Engineer: The target is a fimbrial protein from Serratia, possibly just one domain of it, and the binder is a nanobody.

Target sequence: MTPTSTTSCTINGGRQMNVDFGPITQDNFTTTVNSAMIKQSQHIDYHCEGSNASQDIAVRLVGNASGFSSEAIKTSNENIGIAMVYKGKIVKPNEMFNSKIVNGIGSDTLIFVPIKRAFL

Starting nanobody: QVQLQESGGGLVQAGGSLRLSCAASGTTVSINIMGWYRQAPGKERELVAGIRSDGYTLYADSVKSRFTISRDNAKNTVYLQMNSLKPEDTAVYYCAADKSVYSPLDYWGQGTQVTVSS

Numbering runs sequentially along each chain, without an antibody scheme. Where is the site?

Analyst: It centers on target residues V33 to S41, running from a short helix through a loop into a strand. Around them lie I24, N28, a patch of V85, G88 and I90, and a strand bearing T109, I111 and V113. The structures and binding changes here all come from a computational model, with nothing measured. Each design alters the parent, meaning the best nanobody so far.

Engineer: In the nanobody's CDR2, L58 rests against target N28, M37 and I38. What does L58->Y do?

Analyst: That design is predicted to bind much worse. It has no reliable docked arrangement, so its contacts are unknown. A rigid ring may fit poorly where leucine nestles.

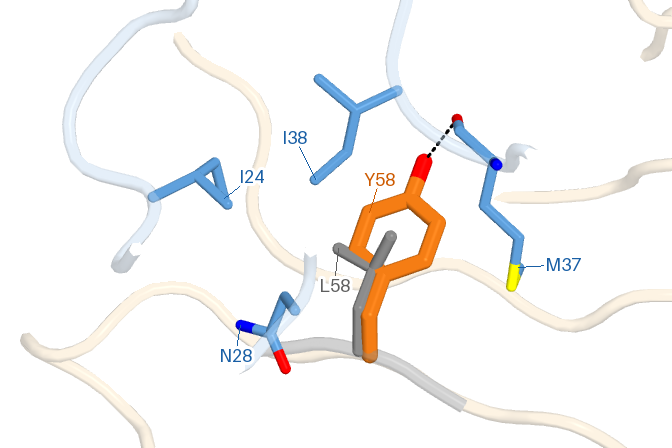
L58->Y near target I24, N28, M37 and I38, with the old side chain gray, the new one orange and target residues blue, as in all close-ups. Here and below, any dashes link polar atoms that lie close in one sampled model; a bond that most other predictions lack is treated as absent in the text.

Engineer: R52, also in CDR2, hydrogen-bonds to the target's S35 backbone and lies against S35 and M37. What about R52->W?

Analyst: The change is predicted to be strongly deleterious, and the model cannot place the nanobody with certainty. Tryptophan probably cannot reproduce arginine's flexible reach to that backbone.

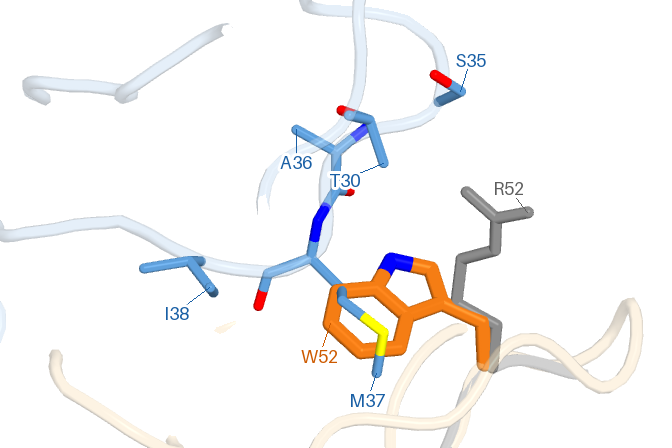
R52->W laid onto the parent's pose, near target S35, A36 and M37.

Engineer: In CDR3, P104 touches target I111. How does P104->W fare?

Analyst: It is expected to be a far weaker binder, with no dependable pose. Proline restricts the backbone, so replacing it may disturb the loop's shape.

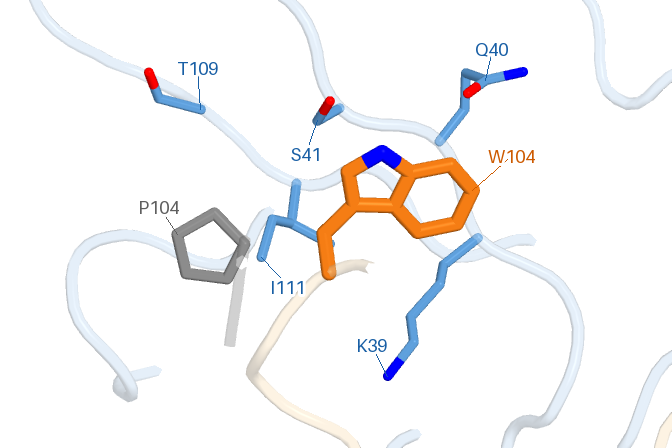
P104->W beside target K39, S41, T109 and I111.

Engineer: Take L58->V with Y102->K. L58 meets target N28, M37 and I38. Y102, in CDR3, covers target V33, N34, V85, G88 and I90 and hydrogen-bonds to the N34 backbone.

Analyst: The pair is predicted to bind worse, and its placement is uncertain. Valine has less reach, and lysine would bring charge to a largely nonpolar patch. Either could be responsible.

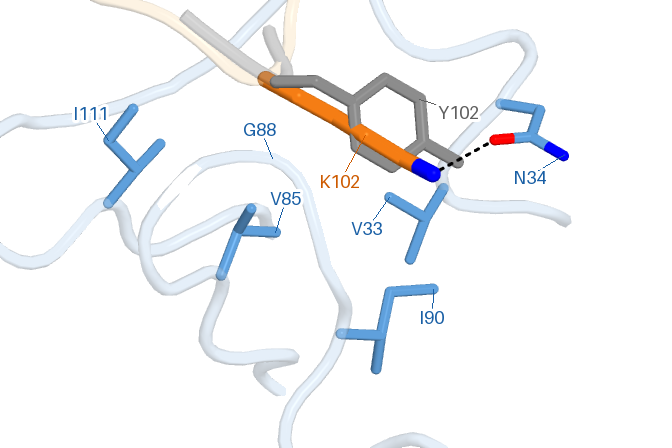
Y102->K among target V33, N34, V85, G88 and I90.

Engineer: D98 in CDR3 forms a salt bridge with target K39. And D98->A?

Analyst: Binding is predicted to be much worse, with no trustworthy complex to inspect. Alanine cannot pair with lysine, which suggests that the salt bridge matters.

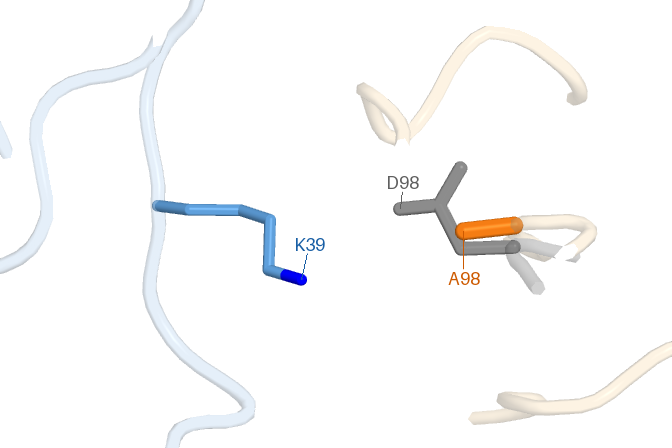
D98->A beside target K39.

Engineer: What if R52->G removes the side chain that reaches target S35 and M37?

Analyst: A much weaker binder is expected, and the docking is unresolved. Glycine offers neither the side-chain hydrogen bond nor the packing surface, so simply making room does not seem to help.

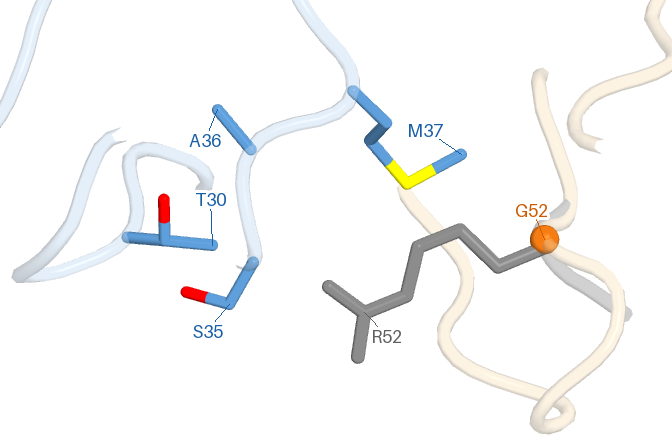
R52->G laid onto the parent's pose, near target T30, S35 and M37.

Engineer: Consider Y102->Q with S103->N. Y102 spans the target patch around V33 and V85, while the backbone of S103 hydrogen-bonds to target K39.

Analyst: Together they are predicted to be highly deleterious. No clear binding mode emerges. Losing the ring is a plausible cause, though the two changes cannot be separated.

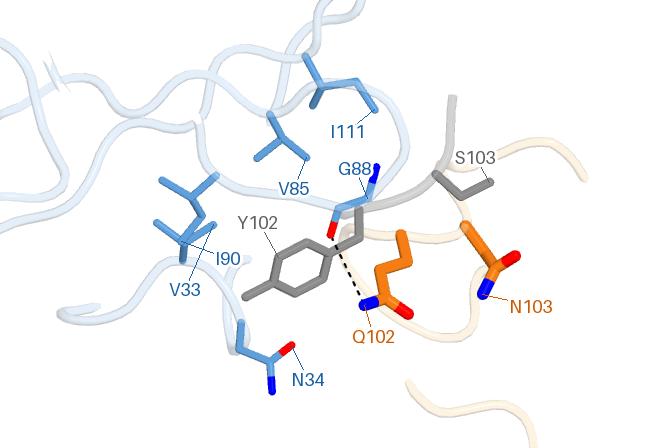
Y102->Q and S103->N near target V33, N34, V85 and I90.

Engineer: And Y102->N alone, replacing the ring that lies on that same patch?

Analyst: It is predicted to bind far worse, again without a reliable pose. This isolates position 102. A short amide can hydrogen-bond, but probably cannot cover the target's valines and isoleucine as tyrosine does.

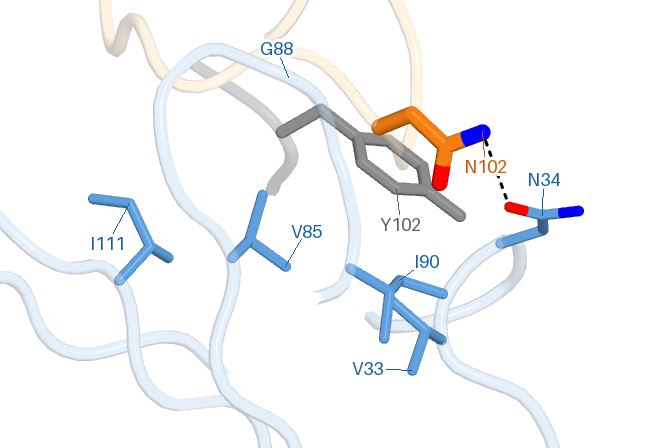
Y102->N among target V33, N34, V85, G88 and I90.

Engineer: I33 in CDR1 touches target M37, and P104 touches target I111. What happens with I33->F and P104->Q?

Analyst: The design is expected to be a much weaker binder, and its orientation is unclear. Phenylalanine might crowd M37, or losing proline might loosen CDR3.

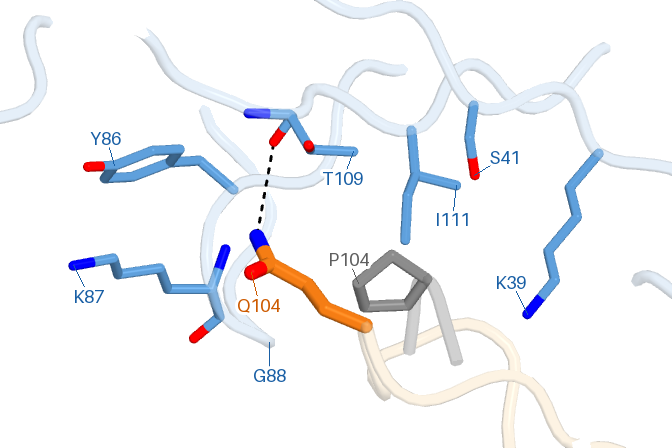
P104->Q near target K39, S41, T109 and I111.

Engineer: Y56 in CDR2 also leans on target M37. What does Y56->S do?

Analyst: It is predicted to be neutral, so the parent stays. Serine only grazes M37, and nanobody Y102 loses its hydrogen bond to the target's N34 backbone. Neither that bond nor the ring at 56 appears essential.

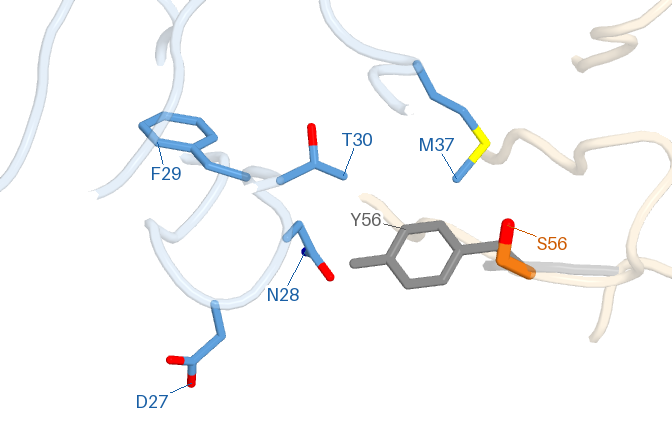
Y56->S near target D27, N28, T30 and M37.

Engineer: Now Y56->E with V101->D. Y56 contacts target M37, and V101 in CDR3 sits against target A36, M37, K39 and V113.

Analyst: Much worse binding is predicted, with no settled pose. Since 56 tolerates serine, suspicion falls on burying aspartate at 101, but glutamate's charge could also contribute.

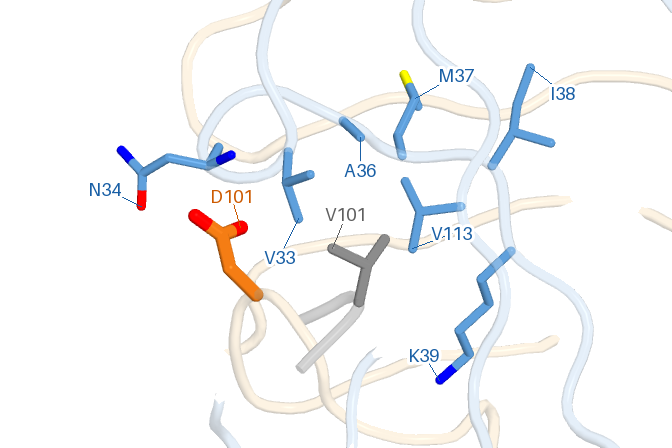
V101->D laid onto the parent's pose, near target A36, M37, K39 and V113.

Engineer: What about I33->V, shortening the CDR1 residue that touches target M37?

Analyst: This change is predicted to be beneficial, and the design becomes the parent. The valine still contacts M37, while nanobody V101 trades target A36 and M37 for N34. The smaller side chain may let CDR3 settle differently, though the contacts give no clear explanation.

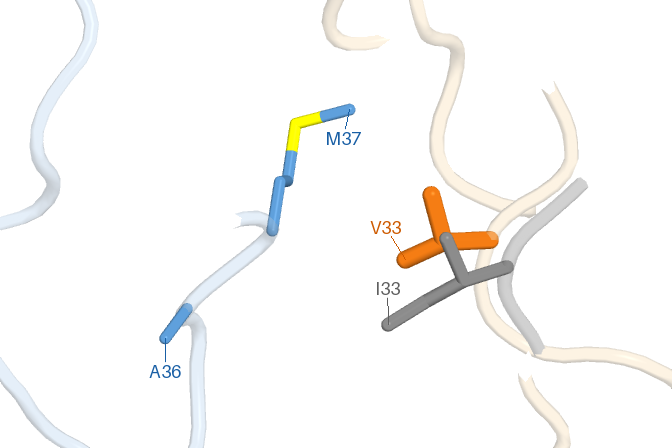
I33->V beside target A36 and M37.

Engineer: In this parent, R52 hydrogen-bonds to the target's S35 backbone and touches M37. How does R52->D do?

Analyst: It is predicted to bind far worse and cannot be placed reliably. Aspartate is short and reverses the charge. With tryptophan and glycine, this suggests that the position needs arginine's long hydrogen-bond donor.

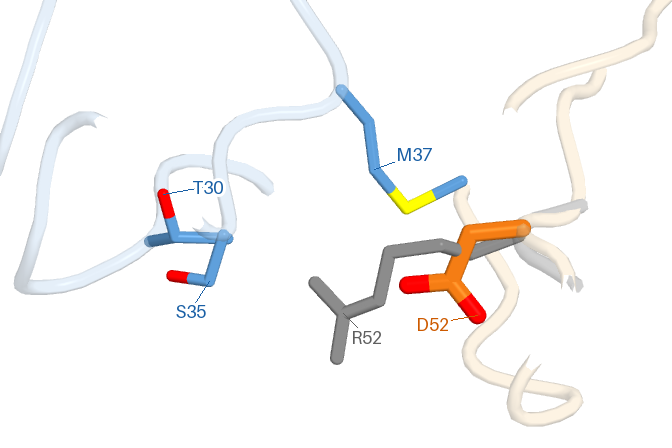
R52->D laid onto the parent's pose, near target T30, S35 and M37.

Engineer: P104 now lies against target T109 as well as I111. What of P104->V?

Analyst: The prediction is strongly deleterious, with the docking left uncertain. Valine is nonpolar and close to proline in size, so proline's ring and backbone constraint are probably what count.

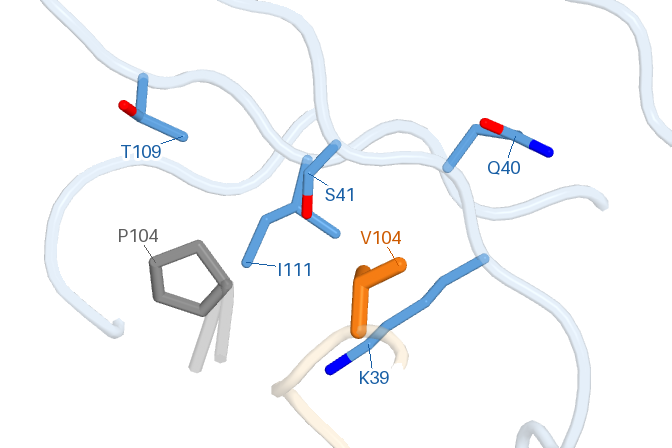
P104->V beside target K39, S41, T109 and I111.

Engineer: Take Y56->R with S103->D. Y56 rests on target M37, and S103 bonds to target K39 through its backbone.

Analyst: This is expected to be a stronger binder, and both changes carry forward. R56 keeps contact with M37, despite lying near the like charge of target K116. D103 keeps the backbone bond, and nanobody V101 exchanges packing against target K39 for target V33. Extra negative charge near K39 may help, but no new salt bridge appears, and neither change can be credited alone.

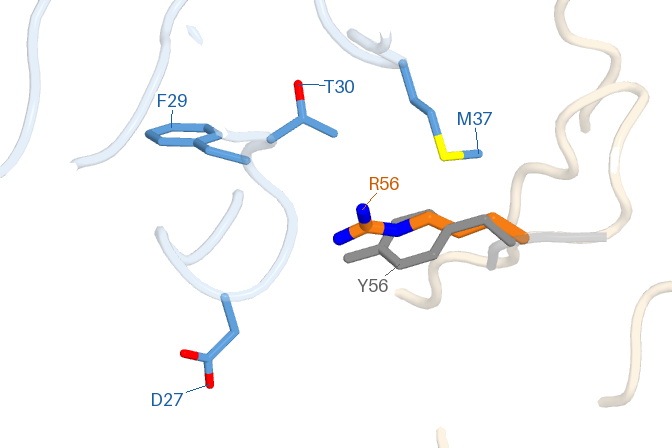
Y56->R near target D27, F29, T30 and M37.

Engineer: Y59 in CDR2 just brushes target N28, and V101 contacts target V33, N34 and V113. What do Y59->F and V101->F give?

Analyst: They are predicted to bind much worse, with no convincing pose. A ring at 101 may be too bulky, although the loss of Y59's hydroxyl cannot be excluded.

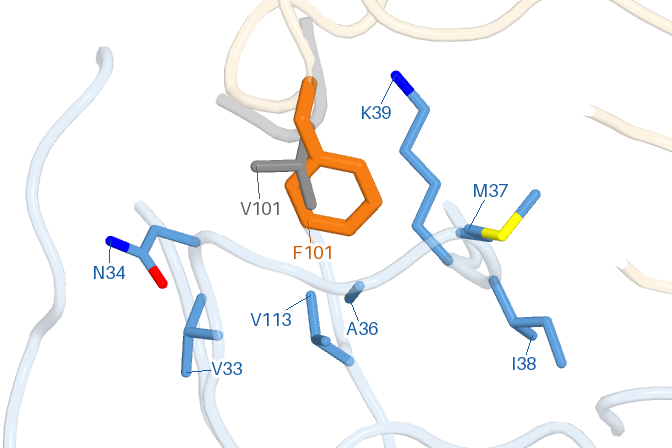
V101->F among target V33, N34, M37, K39 and V113.

Engineer: In CDR2, G50 hardly reaches target M37, while L58 meets target N28, M37 and I38. What about G50->L with L58->I?

Analyst: Better binding is predicted, making this the parent. L50 now presses against M37, I58 keeps leucine's partners, and nanobody V101 lets go of target V33. Filling space beside the methionine with a nonpolar side chain is a plausible reason, but the pair leaves the credit undivided.

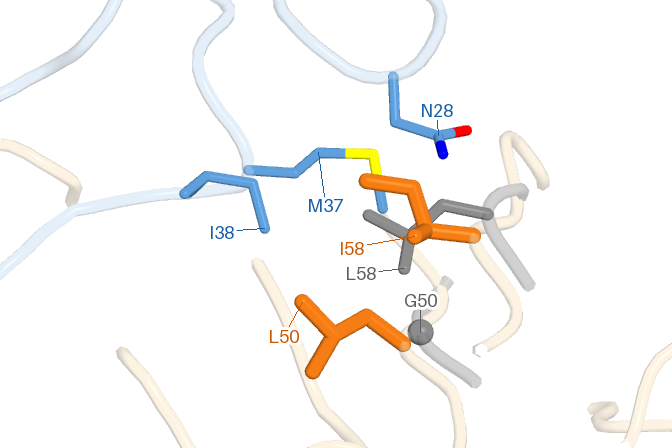
G50->L and L58->I beside target N28, M37 and I38.

Engineer: D106 in CDR3 makes only glancing contact with target K39. And D106->I?

Analyst: It is predicted to be beneficial and is kept. Isoleucine is just as marginal to K39, and nanobody V101 loses contact with target V113. The contacts do not explain the gain.

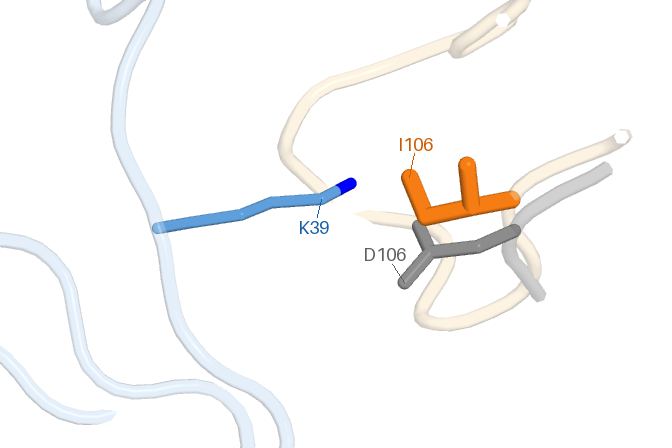
D106->I near target K39.

Engineer: I58 sits against target N28, M37 and I38. What does I58->H do?

Analyst: The result is expected to be a far weaker binder, so the parent stands. Histidine touches N28 and hydrogen-bonds to it, but loses M37 and I38. In the nanobody's framework, L47 parts from target I24, while V101 in CDR3 regains target V33. The new bond apparently cannot repay the lost nonpolar packing. As with tyrosine, a ring seems ill suited here.

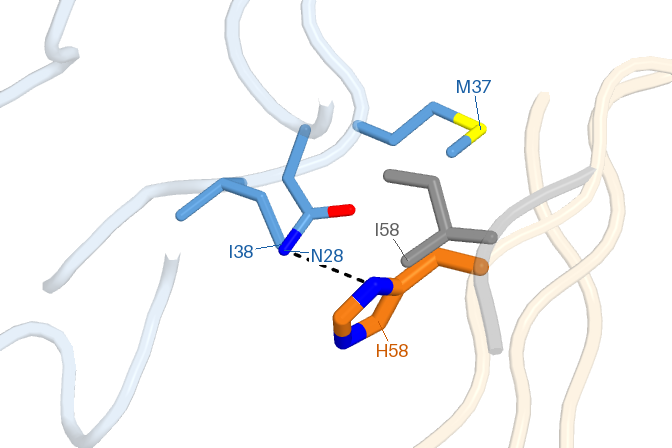
I58->H beside target N28, M37 and I38.

Engineer: Which design is best overall?

Analyst: The one carrying I33->V, G50->L, Y56->R, L58->I, S103->D and D106->I. It is predicted to bind far better than the start, and its interface is modelled with confidence.

Final nanobody: QVQLQESGGGLVQAGGSLRLSCAASGTTVSINVMGWYRQAPGKERELVALIRSDGRTIYADSVKSRFTISRDNAKNTVYLQMNSLKPEDTAVYYCAADKSVYDPLIYWGQGTQVTVSS

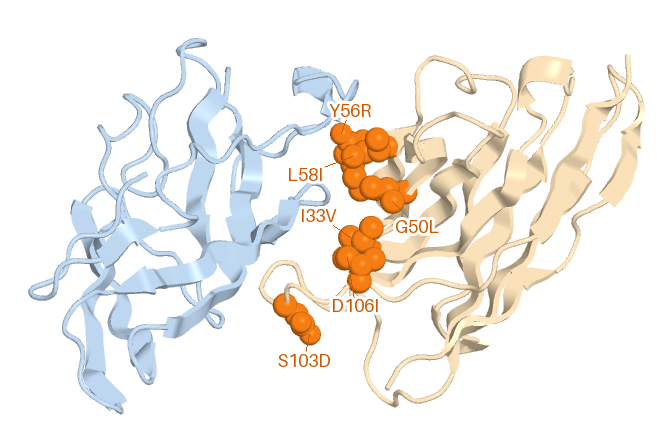
The whole final complex, with the target pale blue, the nanobody pale orange and side chains that differ from the start as orange spheres.

Engineer: What does this target want from a binder?

Analyst: The predictions favor surrounding target M37 with aliphatic side chains, here nanobody V33, L50 and I58, with framework L47 against target I24. They favor arginine at nanobody position 52 to reach the target's S35 backbone, while position 56 is more forgiving.

Target K39 looks like the polar anchor, forming a salt bridge with nanobody D98 and hydrogen bonds with the CDR3 backbone at S100, V101 and D103. Nanobody Y102 supplies a ring for target V33, N34, V85 and G88. P104 lies against target T109 and I111, with its backbone bonded to target S41. Isoleucine is favored over aspartate at nanobody position 106, for unclear reasons.

The predictions argue against replacing nanobody R52, D98 or P104, against rings at 58, and against swapping Y102 for a small polar residue. Phenylalanine at 33 or 101 and aspartate at 101 also look risky, though that evidence comes only from paired changes.